# Fitting an antibody to a bacterial DUF2442 protein

How does an antibody grip a site made of short helices and loops, where prolines and glycines lie among aromatic and charged side chains? Some of this surface offers little but backbone and small patches of carbon, while the rest calls for polar partners.

The target is a bacterial DUF2442 domain-containing protein, possibly just one domain of it: MNTDIKTIKALPDFKLQVELADGSRGVFDLRPHLGHPGMAALTDPAYFSRVTVLLGAATWPGGEDIAPETLAAQLQSLQVA

The starting binder is an antibody Fv: VH: QVQLVESGGGLVKPGGSLRLSCVSSGFTFSDFFLSWVRQAPGGGLEWVANIGMDGGEAYYVDSVKGRFTSSRDNTKNSLFLQLNSLRAEDTGIYYCTRGETPFENWGQGTLVTVSS VL: DVVLTQSPLSLPVILGQPASISCRSSQSLLHKNGNNYLNWFQQRPGQSPRRLIYKASNRDSGVPERFSGSGSGTDFTLEISRVEAEDVGIYYCMQLLHEPITFGQGTKVEIK

Structure prediction before any mutation:
Amino acid sequence: MNTDIKTIKALPDFKLQVELADGSRGVFDLRPHLGHPGMAALTDPAYFSRVTVLLGAATWPGGEDIAPETLAAQLQSLQVA
Amino acid sequence: QVQLVESGGGLVKPGGSLRLSCVSSGFTFSDFFLSWVRQAPGGGLEWVANIGMDGGEAYYVDSVKGRFTSSRDNTKNSLFLQLNSLRAEDTGIYYCTRGETPFENWGQGTLVTVSS
Amino acid sequence: DVVLTQSPLSLPVILGQPASISCRSSQSLLHKNGNNYLNWFQQRPGQSPRRLIYKASNRDSGVPERFSGSGSGTDFTLEISRVEAEDVGIYYCMQLLHEPITFGQGTKVEIK
């Protein structure tokens, strides 16, 4: 199974819109994880928006990352209004 | 206005248990991660636990891992800390805190005394 | 763990005069986003802690302008430009960049 992230985009309310290398798409909610002491900077929305993909993982410039398999396991279907 | 009210403290012998509660009002409870901080009799402050939004994951200082469990009930605007296997060094005032920027608002605290 | 060292630990002050408290961190608190993750708290006698300053220099709402925070990286200062009687208490710095979250040991401010 390839859980590598192909594209990523920050959404409001600490959510990430994600497309995986296998073509699956969804939204990952970071809010349950924002209590981690190492993620204090991600509570800043301007910084949260600087997410990129590095080696298939969601990564921020300060070194924060989310394991691709964790993100893939918690993806929710994209809801279009 | 934002209010945080702790309760459940008391006198307990080593090895005992207590359950602390923090009831809140004046904000949308589910929108914030929440924290527990304790203050020793000498005044020192120690972070104890964080719990993520929406009943997410809890994170603990090493000295309490395996003994303390934090949880939340967003329908009752309530944060909980279960204190098990208490030790003398756990004695202190336990505060709950929250904020859009962390540790902005604090409750009045509840006293936990662990003594033989 | 990151150690925060406050200086002085006891600070007798004169009403109307300035006061200054130092907090030194064993590791840099400057994040790549440009923010320093260092907070200052005041605890008046018999009260819970009250946050004064977040991200090194941002004063909370309702905190008097006589309080200011400065510094970056490892060295931080809380200043009170004109001490008032209500400023007695214990002041703490706290870092929240590195796991675990840690506090300074406190500075007791009292009127001479």

All structures and outcomes here are model predictions, and experiments might disagree. Binder residues are marked VH or VL and numbered sequentially along each chain, and unmarked residues belong to the target. Each round mutates the working design, the best so far.

## Round 1

Problem: In CDR-H2, VH Met53 lies against Arg31 and shares a backbone hydrogen bond with it, while VH Gly56 grazes Pro32. Does VH Met53Asp + Gly56Ser bind more or less avidly than the start?

Solution: More avidly, by prediction, and both mutations are kept. VH Asp53 forms a salt bridge with Arg31, while VH Ser56 still only grazes Pro32. VH Asp54 gives up its own bridge to Arg31, escapes the like charge of Asp29 and settles on Pro32. The backbone bonds from VH positions 53 and 57 disappear. Better charge placement may explain the gain, though neither mutation is tested alone.

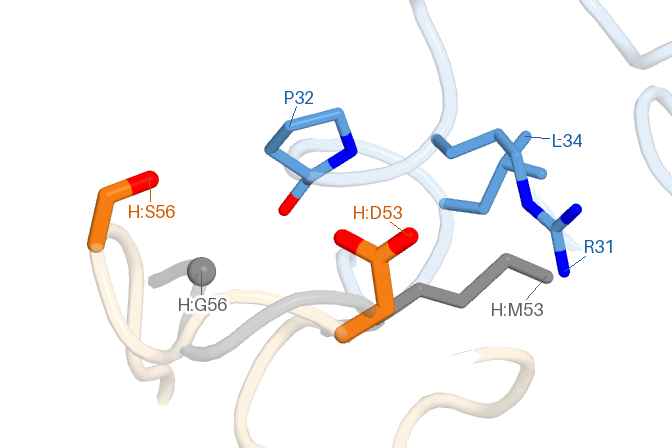
VH Met53Asp + Gly56Ser near Arg31, Pro32 and Leu34, with old side chains gray, new ones orange and the target blue. These views use one predicted model apiece and draw its polar contacts as dashes; the text goes by what most predictions agree on, which may be fewer bonds.

## Round 2

Problem: VH Phe33 in CDR-H1 covers Leu34 and Gly35, and VH Ser56 brushes Pro32. Does VH Phe33Ser + Ser56Asp improve binding?

Solution: No, predicted binding is far worse. No reliable pose emerges, so there are no contacts to interpret. Losing a flat ring over glycine could be costly, but so could the added charge.

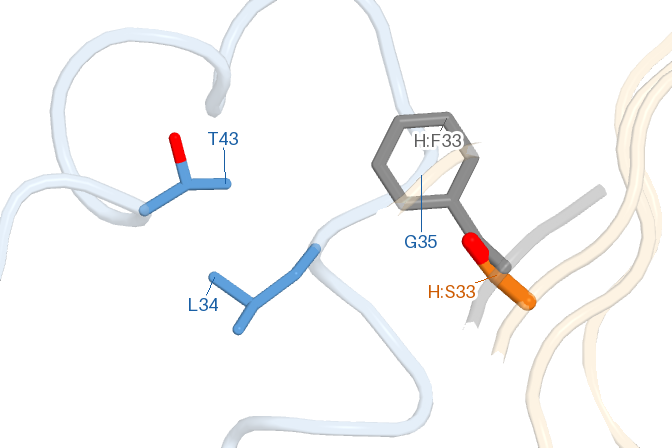
VH Phe33Ser with Leu34, Gly35 and Thr43.

## Round 3

Problem: VL Glu99 in CDR-L3 rests on Pro37. The claim is that VL Glu99Val makes a better binder. Agree or disagree?

Solution: Disagree; the two are predicted to be about equal, and glutamate stays. Valine also rests on Pro37, and VL Leu96 picks up Ala40. The contact with proline apparently needs no charge.

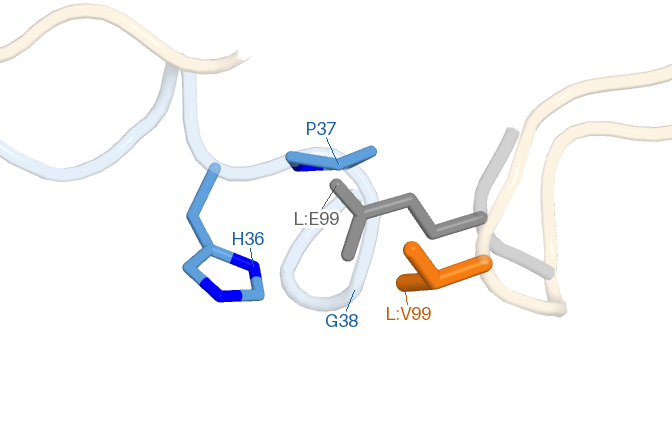
VL Glu99Val with His36, Pro37 and Gly38.

## Round 4

Problem: VH Asp53 pairs with Arg31, and VL Leu97 in CDR-L3 skims Pro37 and Gly38. Should VH Asp53Lys + VL Leu97Ile bind worse than the working design?

Solution: Yes, far worse in the model. Lysine puts a positive charge beside Arg31, while isoleucine makes only glancing contacts, now extending to Ala40 and Ala41. Trading attraction for repulsion is the likelier cause.

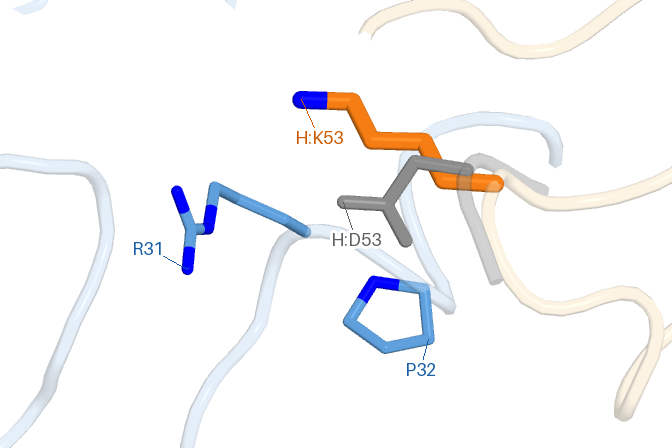
VH Asp53Lys with Arg31 and Pro32.

## Round 5

Problem: VL Tyr37 in CDR-L1 spans Ala40 and Ala41. Is VL Tyr37Leu a more or less avid binder?

Solution: Less avid, as computed. Leucine holds only Ala41. VL Leu96 takes up Ala40 and VH Asp31 gains a salt bridge to Arg31, but these do not compensate. A broad ring probably covers the two small methyl groups better.

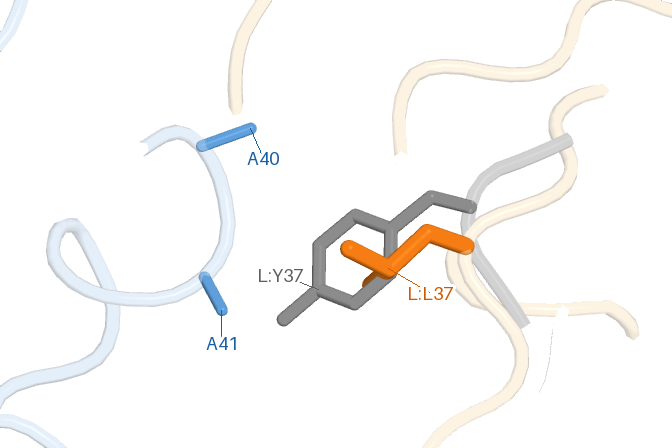
VL Tyr37Leu with Ala40 and Ala41.

## Round 6

Problem: VH Ser30 in CDR-H1 has no lasting contact with the target. Does VH Ser30Asn help binding?

Solution: Yes, predicted binding goes up, and the mutation joins the working design. Asparagine itself only brushes Arg31. However, VH Phe32 now nestles against Phe14, Arg31 and Leu34, while VH Phe33 lets go of Leu34. The benefit seems indirect, with the loop settling so that an existing ring finds a greasy patch.

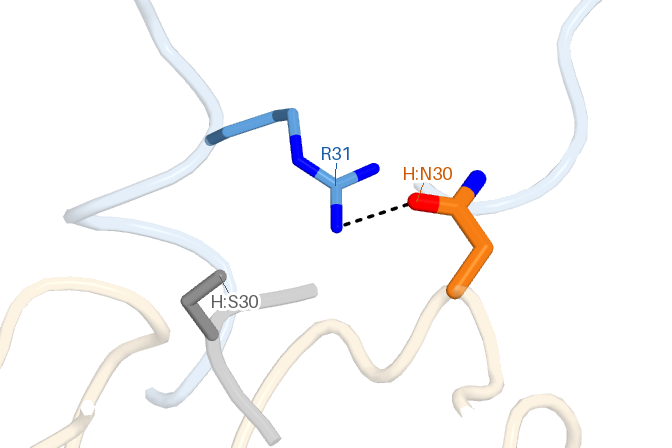
VH Ser30Asn near Arg31, with the old binder laid onto the new pose.

## Round 7

Problem: VL Glu99 and VL Ile101 both lean on Pro37 from CDR-L3. Suppose someone claims that VL Glu99Asp + Ile101Leu binds better. Do you agree?

Solution: Agree, the prediction is better, and both mutations carry forward. The shorter acid and the differently branched hydrocarbon still lean on Pro37. A snugger fit is possible, but the contacts neither explain the gain nor show which mutation supplies it.

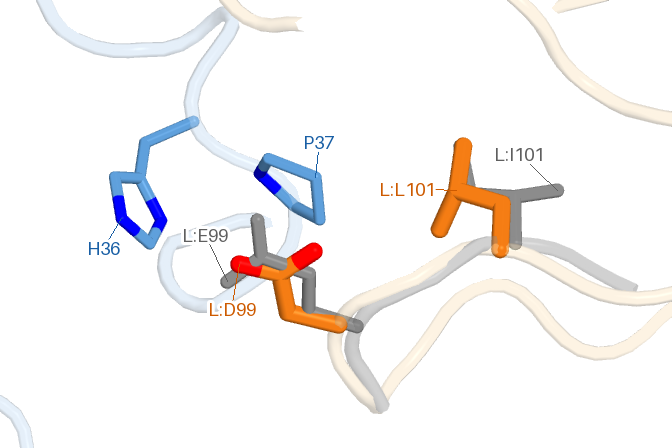
VL Glu99Asp + Ile101Leu with His36 and Pro37.

## Round 8

Problem: VH Tyr59 in CDR-H2 lies along Gly35, His36 and Pro37, and VL Tyr37 covers Ala40 and Ala41. Would VH Tyr59Leu + VL Tyr37Met weaken binding?

Solution: Yes, the model expects a large loss. Leucine misses Gly35 and methionine hardly reaches Ala40, although VH Glu57 gains a hydrogen bond to His33. Both replacements cover less target than the rings do, so both may contribute.

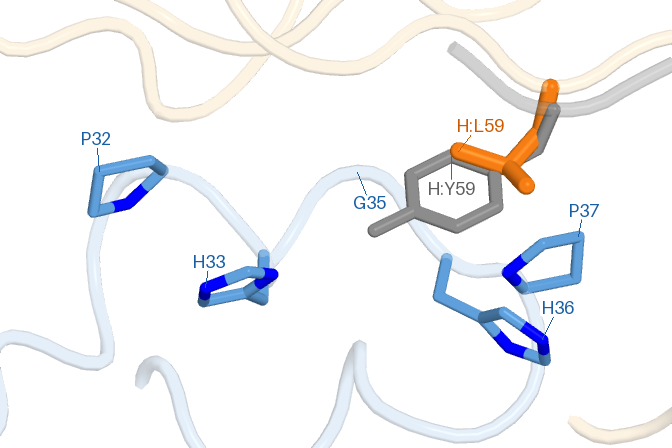
VH Tyr59Leu with Pro32, His33, Gly35, His36 and Pro37.

## Round 9

Problem: VH Asn50 in CDR-H2 touches Gly35 and hydrogen-bonds to its backbone, while VL Leu96 skims Pro37 and Ala40. Does VH Asn50Ile + VL Leu96Asn bind more or less avidly?

Solution: Far less avidly, by prediction. Isoleucine touches Gly35 but its side chain cannot hydrogen-bond, and VL Asn96 remains marginal. CDR-H1 also loses its hold on Phe14 and Arg31, despite new contacts to Leu34 and Pro32. Leaving the glycine backbone without its polar partner plausibly contributes.

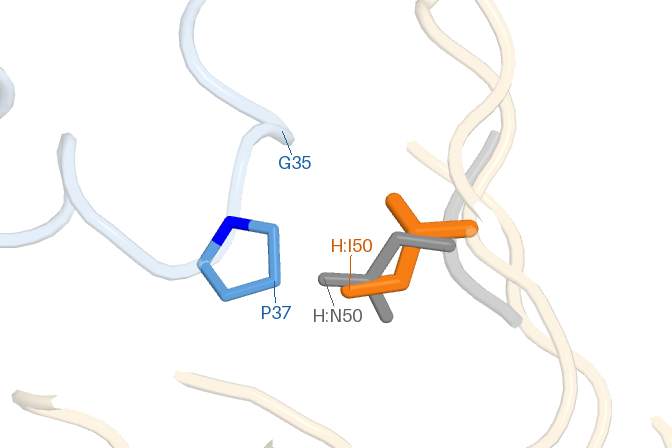
VH Asn50Ile with Gly35 and Pro37.

## Round 10

Problem: VH Gly52 in CDR-H2 just reaches Pro32, and VL Asp99 sits on Pro37. Does VH Gly52Ile + VL Asp99Tyr bind better?

Solution: No, it is predicted to bind far worse, and the model finds no convincing pose. Both mutations add bulk, so crowding at either place is possible but unproven.

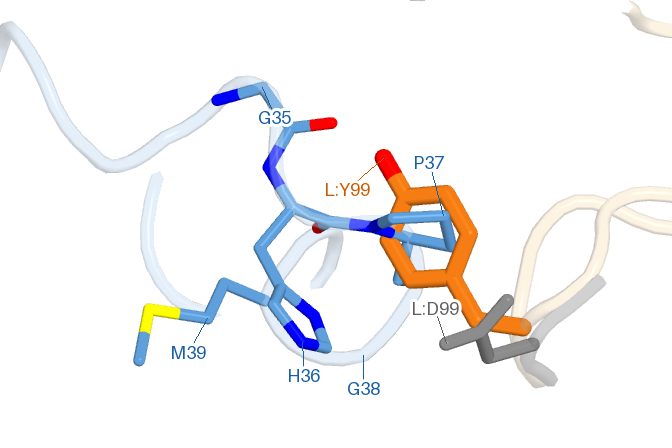
VL Asp99Tyr near Gly35, His36, Pro37, Gly38 and Met39, with the variant laid onto the earlier design's pose.

## Round 11

Problem: VH Phe32 contacts Phe14, Arg31, Leu34 and Thr43, while VL Leu97 skims Pro37 and Gly38. Agree or disagree that VH Phe32Tyr + VL Leu97Lys is a better binder?

Solution: Disagree; modelled binding is worse. Tyrosine keeps the same partners, lysine grazes only Gly38, and VH Glu57 gains a hydrogen bond to Gln74. The contacts give no clear cause, though the added hydroxyl or charge may be poorly accommodated.

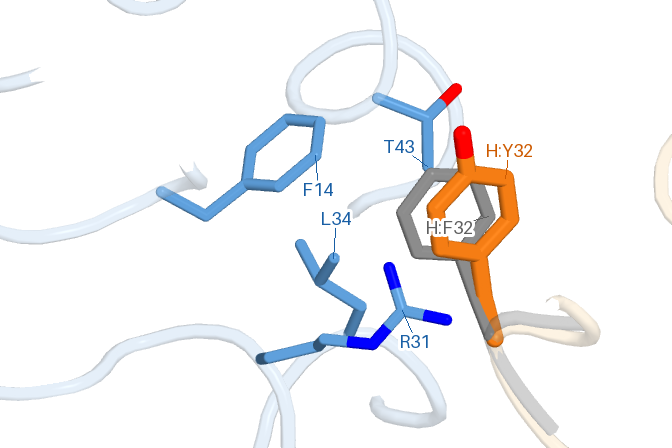
VH Phe32Tyr with Phe14, Arg31, Leu34 and Thr43.

## Round 12

Problem: VH Asp53 bridges to Arg31, and VL Asn33 in CDR-L1 rests on Tyr47. Should we expect VH Asp53Ala + VL Asn33Tyr to bind worse?

Solution: Yes, far worse, as computed. Alanine cannot form the salt bridge, and VH Asn30, VH Asp31 and VH Phe32 all lose contacts with Arg31. Tyrosine adds Arg50, and VL Lys55 pairs with Asp44, without rescuing the variant. The loosened grip on Arg31 is the likelier cause.

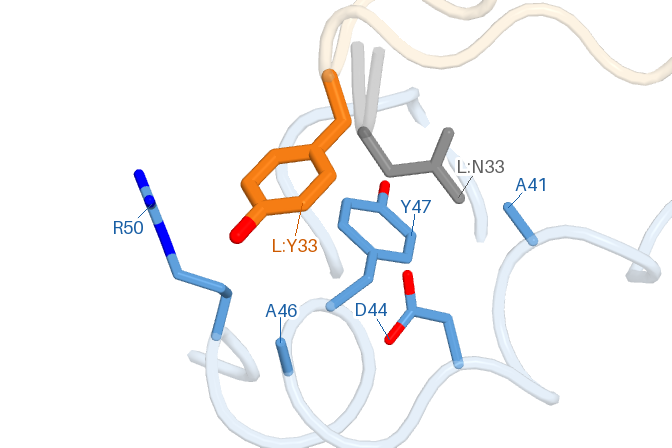
VL Asn33Tyr with Ala41, Asp44, Ala46, Tyr47 and Arg50.

## Round 13

Problem: VH Phe32 fills the patch of Phe14, Arg31, Leu34 and Thr43, and VL Asn33 touches Tyr47. Is VH Phe32Met + VL Asn33Asp more or less avid?

Solution: Less avid, the model predicts. Methionine misses Arg31, aspartate still touches Tyr47, and VH Phe33 regains Leu34. A flexible chain may support arginine less well than a ring, but the new charge could also matter.

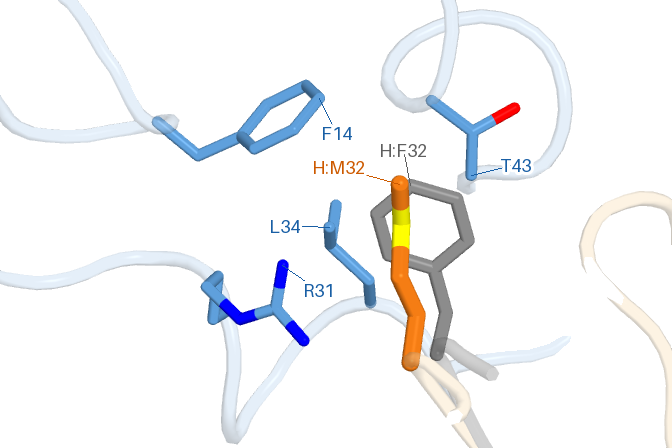
VH Phe32Met with Phe14, Arg31, Leu34 and Thr43.

## Round 14

Problem: VH Asp54 sits on Pro32, and VH Tyr59 runs along Gly35, His36 and Pro37. Does VH Asp54Leu + Tyr59Asp raise binding?

Solution: No, predicted binding falls steeply. Leucine finds no steady partner, and VH Asn30 loses its backbone bond to Arg31. VH Asp59 keeps Pro37 and, like VH Glu57, hydrogen-bonds to His36, but it abandons Gly35. The new bonds apparently cannot make up for what is lost.

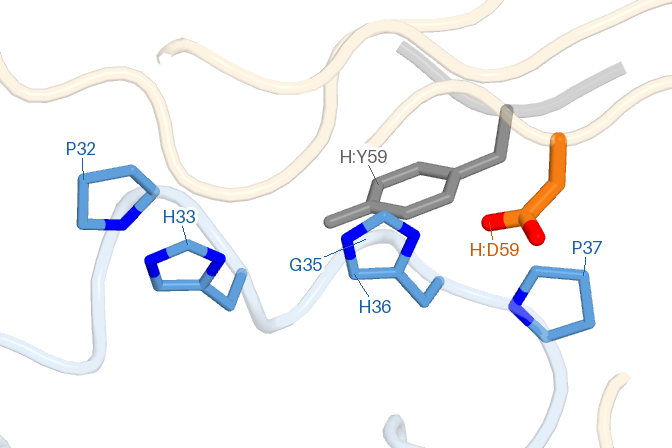
VH Tyr59Asp with Pro32, His33, Gly35, His36 and Pro37.

## Round 15

Problem: VL His31 in CDR-L1 presses against Ala41 and Tyr47 and hydrogen-bonds to Glu64. The claim is that VL His31Ile binds better. Agree or disagree?

Solution: Disagree; it is predicted to be far worse. Isoleucine retains only Tyr47, and VH Asn30 loses its bond to Arg31. Histidine probably suits this spot because one ring provides both a flat face and a donor for the acid.

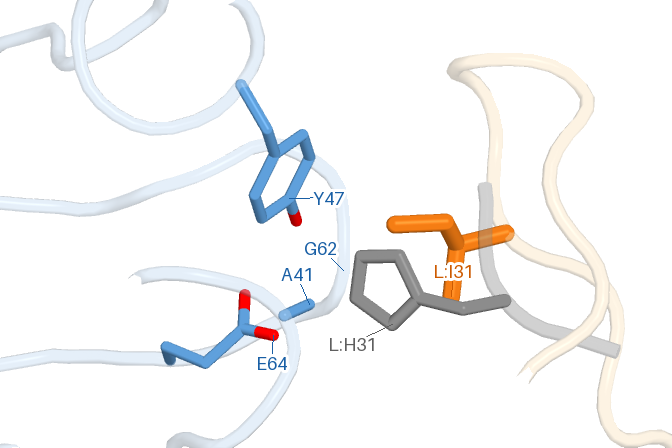
VL His31Ile with Ala41, Tyr47, Gly62 and Glu64.

## Round 16

Problem: VH Asp53 lies against Arg31 and balances its charge. Should VH Asp53Pro bind worse than the working design?

Solution: Yes, far worse by prediction. Proline touches Arg31 without a salt bridge, and three CDR-H1 residues lose their contacts with that arginine, though VH Glu57 gains Pro32. Together with the lysine and alanine variants, this suggests that the acid anchors Arg31. Proline may also strain the loop.

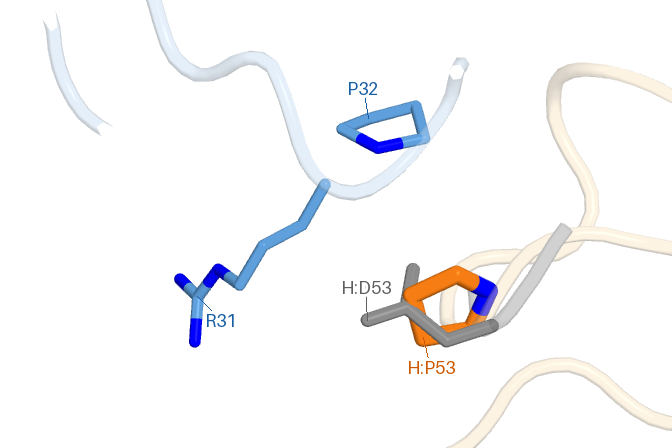
VH Asp53Pro with Arg31 and Pro32.

## Round 17

Problem: VH Phe32 meets Phe14, Arg31, Leu34 and Thr43, and VL Asp99 meets Pro37. Does VH Phe32Trp + VL Asp99Gln bind more or less avidly?

Solution: Less avidly, in the model. Both larger residues keep their partners, but VH Asn30 loses its backbone bond to Arg31. Tryptophan may nudge the loop aside, although glutamine's share is unknown.

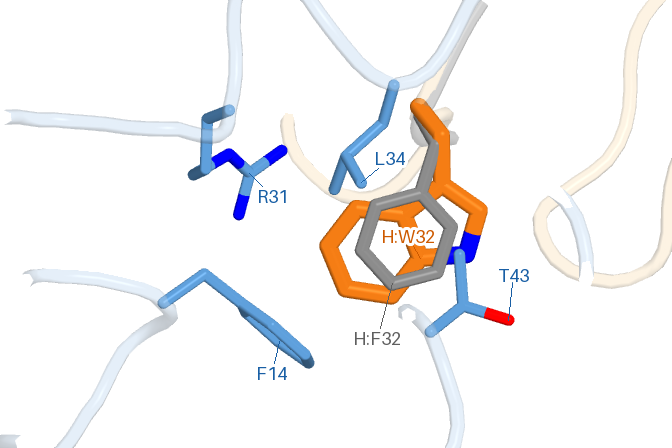
VH Phe32Trp with Phe14, Arg31, Leu34 and Thr43.

## Round 18

Problem: VH Phe33 covers Gly35, and VL His31 engages Ala41, Tyr47 and Glu64. Does VH Phe33Val + VL His31Tyr improve binding?

Solution: No, expected binding is far worse, with no trustworthy pose. Valine might leave Gly35 uncovered and tyrosine might be too long beside Glu64, but the effects cannot be separated.

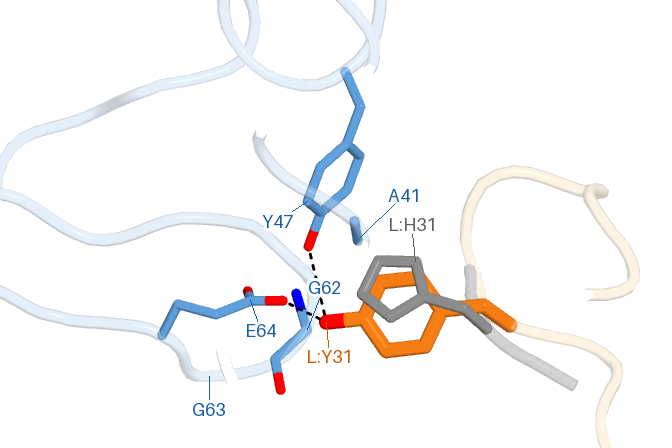
VL His31Tyr with Ala41, Tyr47, Gly62, Gly63 and Glu64.

## What does this target want from a binder?

The best design comes from round 7 and carries VH Ser30Asn + Met53Asp + Gly56Ser and VL Glu99Asp + Ile101Leu. It has a confidently modelled interface and is predicted to bind far better than the start.

Its sequence is: VH: QVQLVESGGGLVKPGGSLRLSCVSSGFTFNDFFLSWVRQAPGGGLEWVANIGDDGSEAYYVDSVKGRFTSSRDNTKNSLFLQLNSLRAEDTGIYYCTRGETPFENWGQGTLVTVSS VL: DVVLTQSPLSLPVILGQPASISCRSSQSLLHKNGNNYLNWFQQRPGQSPRRLIYKASNRDSGVPERFSGSGSGTDFTLEISRVEAEDVGIYYCMQLLHDPLTFGQGTKVEIK

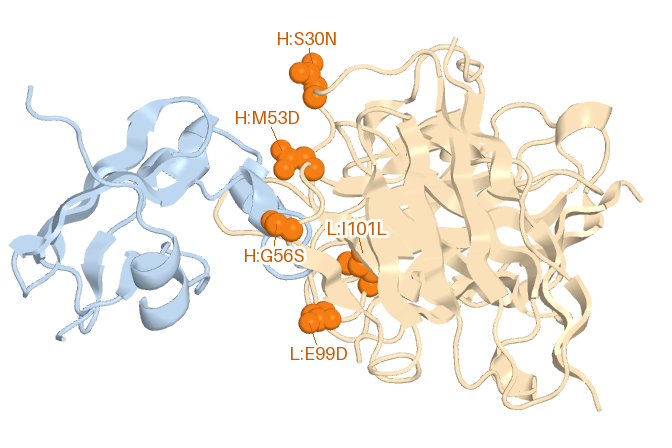
The final complex, with the target pale blue, the binder pale orange and side chains that differ from the start as orange spheres.

Around Arg31, the predictions favor an acid at VH 53 and backbone hydrogen bonds from VH Asn30 and VH Asp31. Phenylalanine at VH 32 covers the adjoining patch of Phe14, Leu34 and Thr43, although its alternatives are tested only in pairs.

Along Gly35, His36 and Pro37, they favor keeping the rings of VH Phe33 and VH Tyr59 and the hydrogen-bonding amide of VH Asn50, again on evidence from paired mutations. Pro37 is enclosed by VL Asp99, VL Leu101 and the untested framework residue VH Trp47.

Near Ala40, Ala41, Tyr47 and Glu64, single mutations support a broad ring at VL 37 and a hydrogen-bonding histidine at VL 31. The predictions discourage removing or reversing the charge at VH 53, replacing interface rings with smaller or flexible chains, and trading polar partners for hydrocarbon. Extra bulk or a new bond elsewhere does not reliably make up for such losses.